The target is the epoxyqueuosine reductase QueH from an Actinomycetes bacterium, an enzyme of tRNA modification.

Target sequence: MKGRALLHVCCGPCAIEPVSALSGRWDLTAYYYNPNIHPLREYARRMATAKTFLQSEGVRFLSAPYDPDQYSNAIGEDTARPGRCARCYSLRLSAAACAAQELGVEAFTTTLLVSPYQDREQILEAGREASGRAGVEFLEEDFRPGYRAARQTARERGMYRQKYCGCRYSEEEAPSSTST

Starting binder, a 67-residue miniprotein: NNKRYLTMDDRAELLAKEIEREVKRLREAGDNERADKLARAAKEAEANLTGDDLFEALLTILEEITQ

Here is the predicted structure of the unmutated complex.
Amino acid sequence: MKGRALLHVCCGPCAIEPVSALSGRWDLTAYYYNPNIHPLREYARRMATAKTFLQSEGVRFLSAPYDPDQYSNAIGEDTARPGRCARCYSLRLSAAACAAQELGVEAFTTTLLVSPYQDREQILEAGREASGRAGVEFLEEDFRPGYRAARQTARERGMYRQKYCGCRYSEEEAPSSTST
Amino acid sequence: NNKRYLTMDDRAELLAKEIEREVKRLREAGDNERADKLARAAKEAEANLTGDDLFEALLTILEEITQ
């Protein structure tokens, strides 16, 4: 009998590899919680894409209310990388751990661990801290080996692929911005 | 919102409210033609669709007004 786990989902394409890697061992519930995503239409498009994919895989899909103030409050004045991203990881994984605890599942993890471009050590640190507070096991998975194949699958399926990490600061930091 | 997780109707309602805000913005800018088109499209979707179909229709409408 499989244990029950919560999978925090940041986007549809990002869920492809984690669902594949985990479904043999875990009965998954997906949890969409991304108050960092701006604007509302981007949030909604990413949510729709994730929901469609996860339902096609037979995974229960839950989405939290959209409250971007939660992100603003967590970031505060620390609006630059890497501090901004560390606070964002903590916010989302803390919420995922709390949701896992409330649902009575045994473990949680995140699709953030699929990207070779995210700060894996900061994500792991945030997951461990959230695990300690909520009393739910954080699965320290390494989904990066499947990243390339998952990207190809997303492209072949015509899934929406995002242009930035989703937050307003990263959108404003577009490649032509004033980095020094 | 008192709900822990969004229902299908909650998701559609979120977009409908955002479309209402965009209609108001367009009218305040004097662009009543686009405001009227947007309001009519949203009203027609709400009258004819439910659930996921309604959500997707409203999202498409919202995405088009940002072009």

The site on the target runs along a helix bearing Leu40, Arg41, Ala44, Arg45, Met47 and Lys51. It continues over strand residues Tyr31, Leu62 and Ser63 and the following loop, with Glu102 on a neighboring helix. The binder meets it with an N-terminal loop and its first and third helices. Below, residues belong to the binder unless marked as the target's.

Every structure and outcome here comes from computation, not from an assay. Each variant is built on and compared with the current lead, initially the starting binder.

Q: Is the variant with serine in place of Phe55 and alanine in place of Leu59 predicted to gain or lose affinity?

A: It is predicted to lose a great deal. In the lead's third helix, Phe55 rests on target Ala44 and Met47, and Leu59 on target Arg41, Ala44 and Arg45. The variant has no reliable pose. Smaller side chains probably leave this surface uncovered, though neither replacement can be blamed alone.

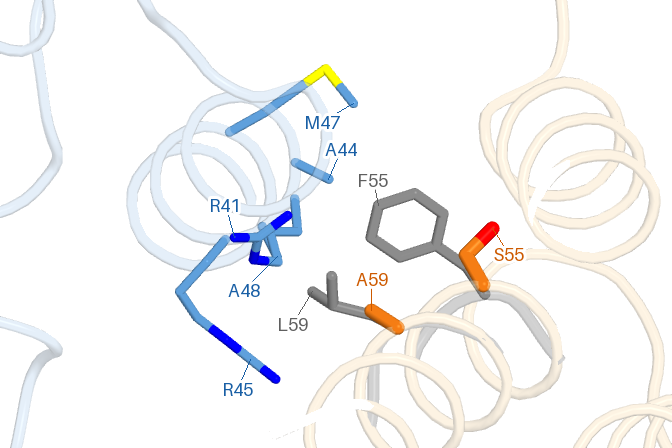
Serine for Phe55 and alanine for Leu59, overlaid on the lead's pose near target Ala44, Arg45 and Met47, with old side chains gray, new ones orange and target residues blue. These views use one predicted model apiece and draw its polar contacts as dashes; the text goes by what most predictions agree on, which may be fewer bonds.

Q: Do valine in place of Tyr5 and glutamine in place of Asp52 impair predicted binding?

A: Yes, severely. Loop residue Tyr5 lies against target Tyr31 and Leu62, while Asp52 in the third helix forms a salt bridge with target Lys51. No dependable pose emerges, and the cause could be the missing ring, the missing charge or both.

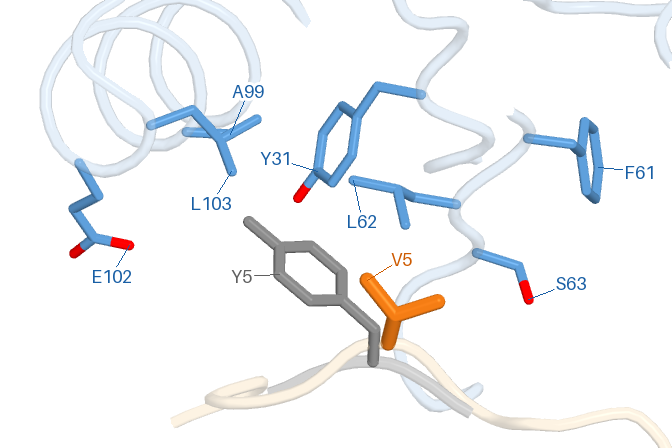
Valine for Tyr5, overlaid on the lead's pose near target Tyr31 and Leu62.

Q: Is the variant with tryptophan in place of Leu14 and tyrosine in place of Leu59 a weaker or stronger partner in the model?

A: Much weaker, it appears. Leu14, in the first helix, touches target Leu40, and Leu59 sits over target Ala44. Large rings may crowd these spots, but the variant's placement is too uncertain to show this.

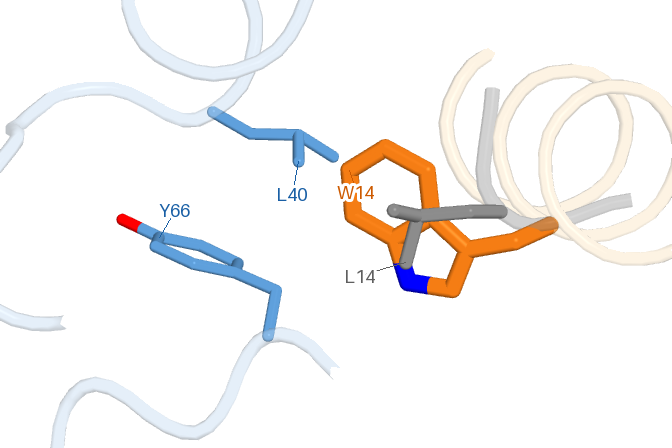
Tryptophan for Leu14, overlaid on the lead's pose near target Leu40 and Tyr66.

Q: Is serine in place of Tyr5 expected to leave the target bound more firmly?

A: No, far less firmly. This single replacement is enough to leave the binder without a convincing pose. It suggests that the ring's contact with target Tyr31 and Leu62 matters, and that a small polar side chain cannot supply it.

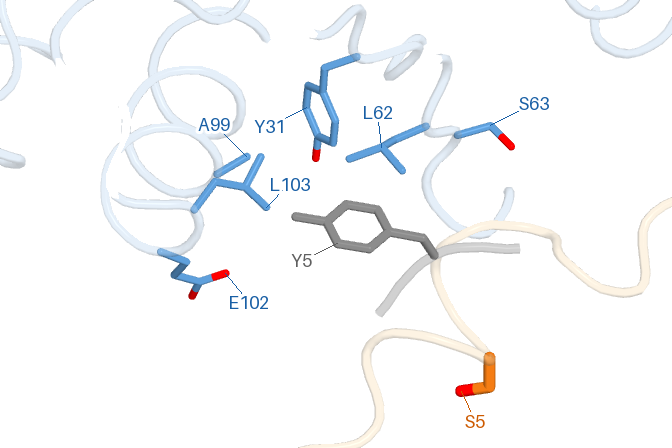
Serine for Tyr5, overlaid on the lead's pose near target Tyr31 and Leu62.

Q: Is the variant with valine in place of Leu14 and arginine in place of Glu18 a predicted improvement?

A: No, it is a long step backward. Both original residues lean on target Leu40, and the variant finds no settled position. Valine has less reach, and arginine brings positive charge toward target Arg41, so either might contribute.

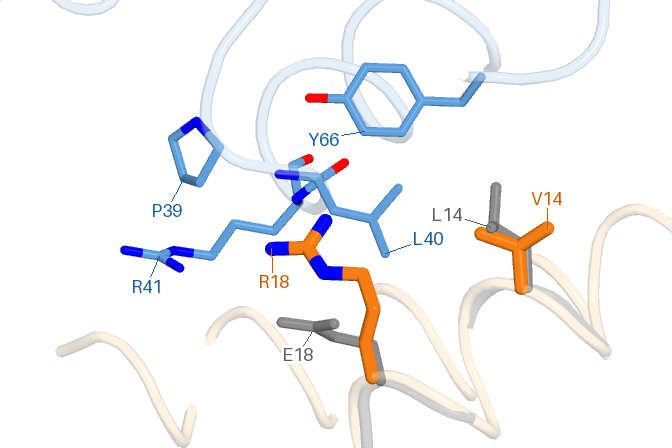
Valine for Leu14 and arginine for Glu18, overlaid on the lead's pose near target Leu40 and Arg41.

Q: With valine in place of Leu15, does modelled affinity rise or fall?

A: It falls sharply. Leu15, in the first helix, only grazes target Ala44, yet the variant cannot be placed with confidence. The contacts do not explain this, though valine's poor fit to helices may unsettle the binder itself.

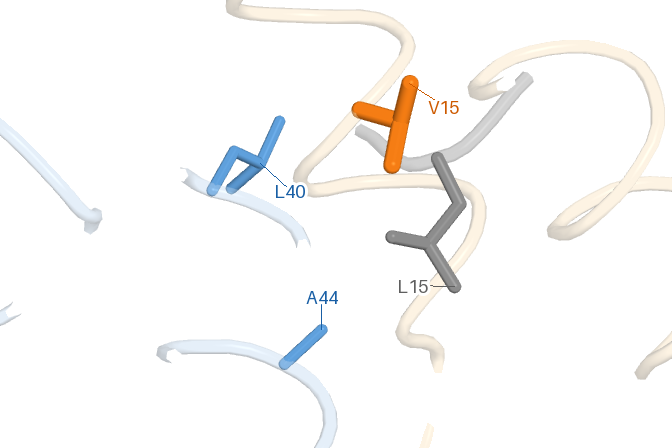
Valine for Leu15, near target Leu40 and Ala44.

Q: Does histidine in place of Arg11 impair predicted binding?

A: No, it improves it greatly. Arg11, in the first helix, touches target Met47 and hydrogen-bonds to target Ser63, but also sits against the like charge of target Lys51. Histidine, mostly neutral, keeps the first two contacts and drops the third, so relief of repulsion is a likely reason. Met8 also reaches target Met47 and Leu6 adds a hydrogen bond to target Ser63, while Leu14 loosens from target Leu40. This variant becomes the current lead.

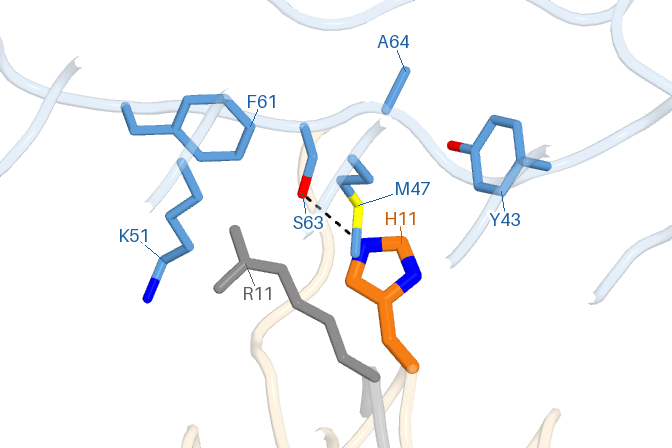
Histidine for Arg11, near target Met47, Lys51 and Ser63.

Q: Does tyrosine in place of Phe55 make a weaker or stronger partner in the model?

A: Apparently neither. The ring still covers target Ala44 and Met47, and adds contact with target Ala48 and a hydrogen bond to the backbone of target Ala44. That bond may only repay the cost of taking the hydroxyl out of water. Phe55 stays.

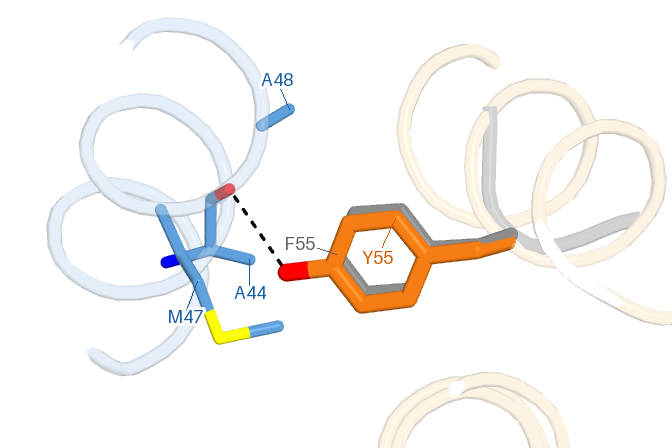
Tyrosine for Phe55, near target Ala44, Met47 and Ala48.

Q: Are threonine in place of His11 and tyrosine in place of Leu59 expected to hold the target more firmly?

A: No, far less firmly. Threonine still touches target Met47 but lacks the hydrogen bond to target Ser63. Tyr59 keeps target Arg45 while losing target Arg41 and Ala44, and Tyr5 slips off target Leu62. Both replacements shed contacts, so their shares are unclear.

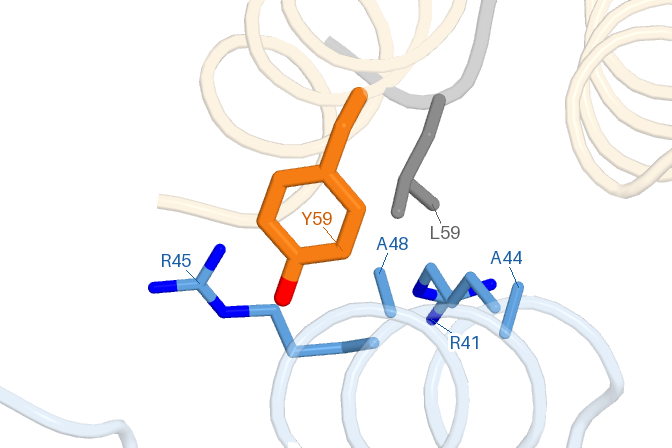
Tyrosine for Leu59, near target Arg41, Ala44 and Arg45.

Q: Is the variant with tyrosine in place of His11 and methionine in place of Leu14 a predicted improvement?

A: No, it is on par. Like histidine, tyrosine touches target Met47 and hydrogen-bonds to target Ser63, and it also reaches target Tyr43. Methionine meets target Leu40 and Tyr66, where leucine hardly made contact, but Leu6 loses a hydrogen bond to target Ser63. The pair seems tolerated and is not kept.

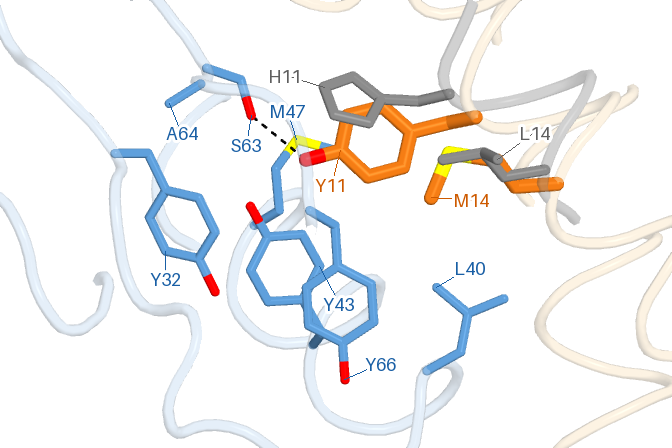
Tyrosine for His11 and methionine for Leu14, near target Leu40, Tyr43, Met47, Ser63 and Tyr66.

Q: Is tryptophan in place of Arg4 predicted to gain or lose affinity?

A: Neither gain nor loss. This loop position gives up its salt bridge with target Glu102 for a backbone hydrogen bond to target Tyr31 and broad contact with target Tyr31, Leu62, Ala99, Glu102 and Leu103. Tyr5, however, loses target Tyr31. The exchanges seem to cancel, and the lead stands.

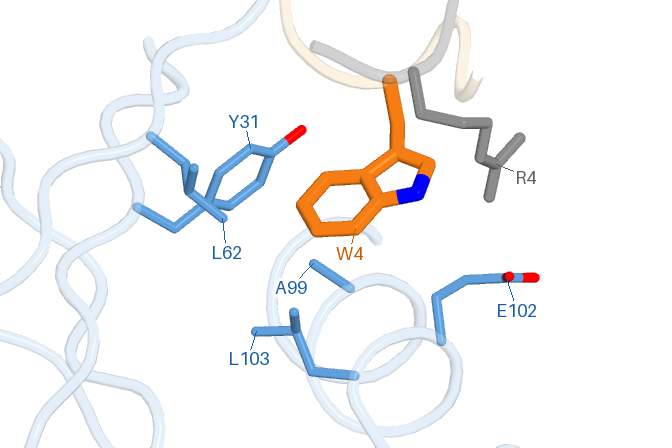
Tryptophan for Arg4, near target Tyr31, Leu62, Ala99, Glu102 and Leu103.

Q: Do glutamine in place of Met8 and aspartate in place of Glu63 impair modelled binding?

A: Yes, binding is impaired. Met8, in the first helix, touches target Met47 and Lys51, whereas glutamine keeps only the lysine. Asp63, in the third helix, preserves the salt bridge with target Arg45. The lost nonpolar contact is a plausible cause, although it is not tested alone and Leu6 also drops a hydrogen bond.

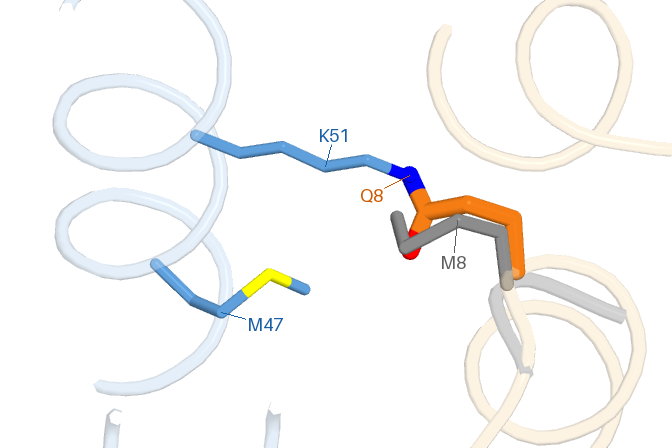
Glutamine for Met8, near target Met47 and Lys51.

Q: Is the variant with tyrosine in place of Leu15 and tryptophan in place of Phe55 a weaker or stronger partner in the model?

A: Much weaker, it appears. Position 15 shifts from target Leu40 to target Ala44, and position 55 leaves target Ala44 and Met47 for target Ala48 and Lys51. Glu56 loses its salt bridge with target Arg45, and Met8 loses target Met47. The combined bulk probably pushes the helices out of register.

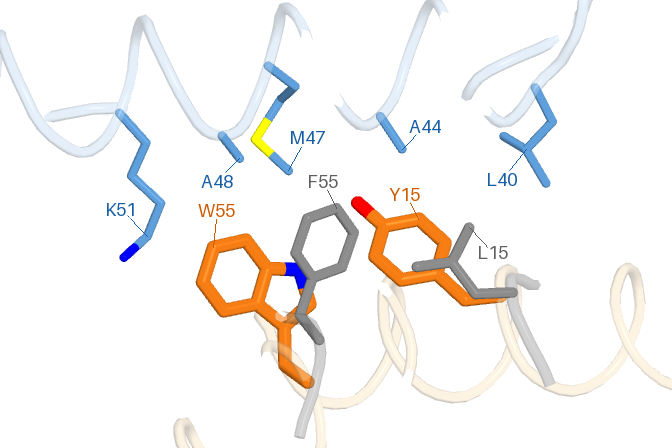
Tyrosine for Leu15 and tryptophan for Phe55, near target Leu40, Ala44, Met47, Ala48 and Lys51.

Q: Are isoleucine in place of Tyr5 and tryptophan in place of Leu15 expected to hold the target more firmly?

A: No, far less firmly. The pair removes the ring from target Tyr31 and Leu62 and adds bulk beside target Leu40, and no trustworthy pose results. Earlier variants show both positions to be sensitive, so either could be responsible.

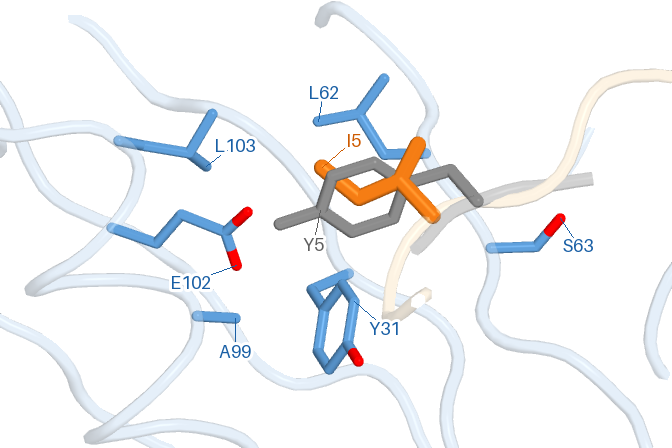
Isoleucine for Tyr5, overlaid on the lead's pose near target Tyr31 and Leu62.

Q: Is the variant with glutamate in place of Arg4 and asparagine in place of Glu63 a predicted improvement?

A: No, it is a step backward. Glu4 faces target Glu102 with like charge instead of a salt bridge, and neutral Asn63 scarcely reaches target Arg45. Glu56 and Thr66 also lose their bonds to target Arg45 and Arg41, respectively. Poorer charge matching at both ends is the likely explanation.

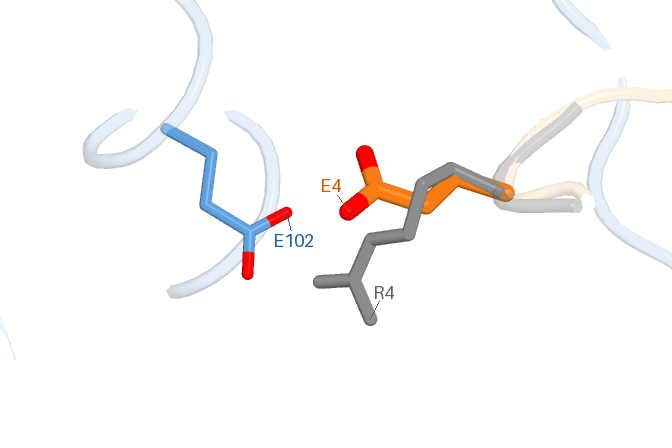
Glutamate for Arg4, near target Glu102.

Q: With lysine in place of Arg4 and alanine in place of Ile65, does modelled affinity rise or fall?

A: It rises. Lysine keeps the salt bridge with target Glu102, and position 65 in the third helix has no lasting target contact before or after. Phe55 gains target Ala48, but so it does in several poorer variants, leaving the improvement largely unexplained. Both replacements pass into the current lead.

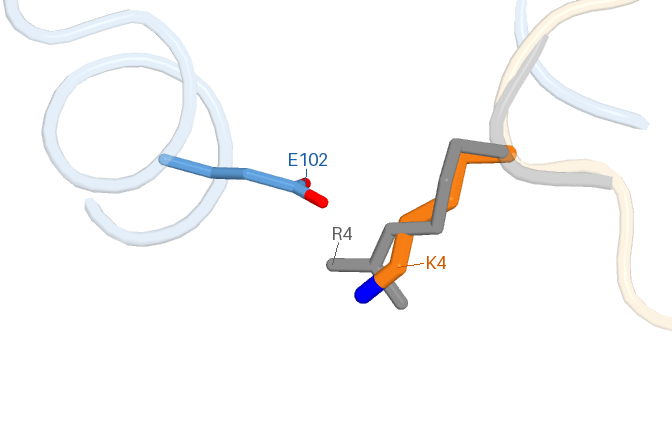
Lysine for Arg4, near target Glu102.

Q: Do isoleucine in place of Leu6 and valine in place of Leu59 impair predicted binding?

A: Yes, binding is impaired. In the loop, Ile6 keeps the backbone pairing with target Ser63 and the contact with target Pro65, but loses a second hydrogen bond to that serine. Val59 touches target Ala44 and Ala48 without reaching target Arg41 or Arg45, and Glu56 and Thr66 lose their bonds to those arginines. These losses apparently outweigh new contacts made by Lys4.

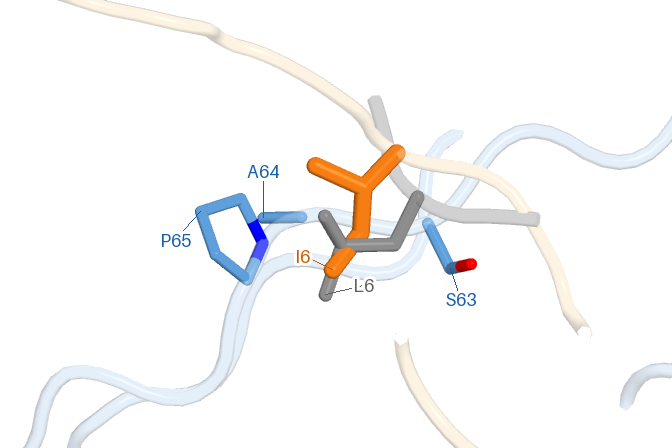
Isoleucine for Leu6, near target Ser63, Ala64 and Pro65.

Q: Is the variant with tryptophan in place of Leu6 and glutamine in place of Leu14 a weaker or stronger partner in the model?

A: Stronger, it appears. Tryptophan retains both hydrogen bonds to target Ser63 and the contact with target Pro65. Where leucine only brushed target Leu40 and Tyr66, glutamine rests on both and hydrogen-bonds to that tyrosine's backbone. His11 also gains target Tyr43. Glutamine's reach and polar tip offer a plausible reason, but the credit belongs to the pair, and both are kept.

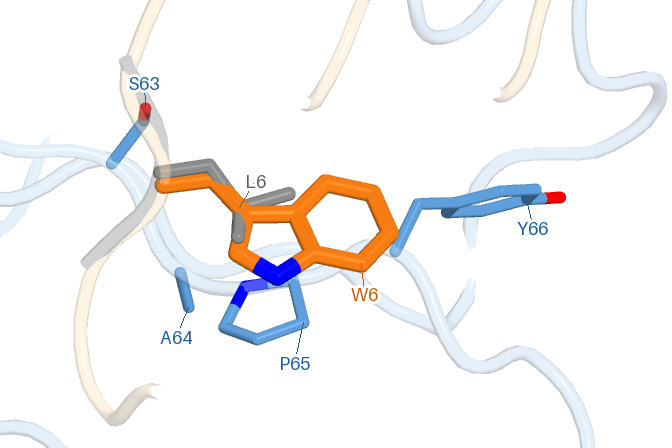
Tryptophan for Leu6, near target Ser63, Pro65 and Tyr66.

This last variant is the best overall, carrying Lys4, Trp6, His11, Gln14 and Ala65. It has a confidently modelled interface and is predicted to bind far better than the starting binder.

Final sequence: NNKKYWTMDDHAEQLAKEIEREVKRLREAGDNERADKLARAAKEAEANLTGDDLFEALLTILEEATQ

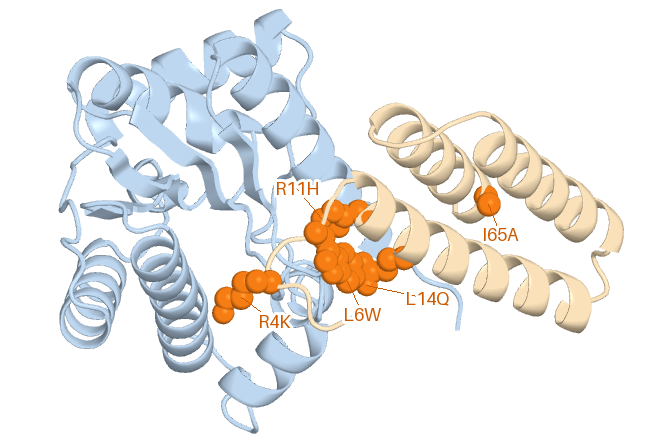
The final complex, with the target pale blue, the binder pale orange and side chains that differ from the start as orange spheres.

Along the target's helix, the predictions favor a nonpolar core flanked by acids. Phenylalanine or tyrosine at 55 and leucine at 59 cover the area around target Ala44, Met8 meets target Met47, and Leu15 meets target Leu40. Asp52 pairs with target Lys51, Glu56 and Glu63 pair with target Arg45, and Thr66 bonds to target Arg41. Position 11 does best with an uncharged ring that hydrogen-bonds to target Ser63, and position 14 suits a long, flexible side chain reaching target Tyr66, such as glutamine.

In the loop, the predictions favor tyrosine at 5 against target Tyr31 and Leu62, and backbone pairing from position 6, here tryptophan, to target Ser63. Position 4 suits lysine facing target Glu102, though tryptophan can match arginine there. They disfavor like charges beside target Lys51 or Glu102, shrinking Tyr5, and replacing Leu15 or Leu59 with anything tried, larger or smaller, although much of that evidence comes from paired replacements.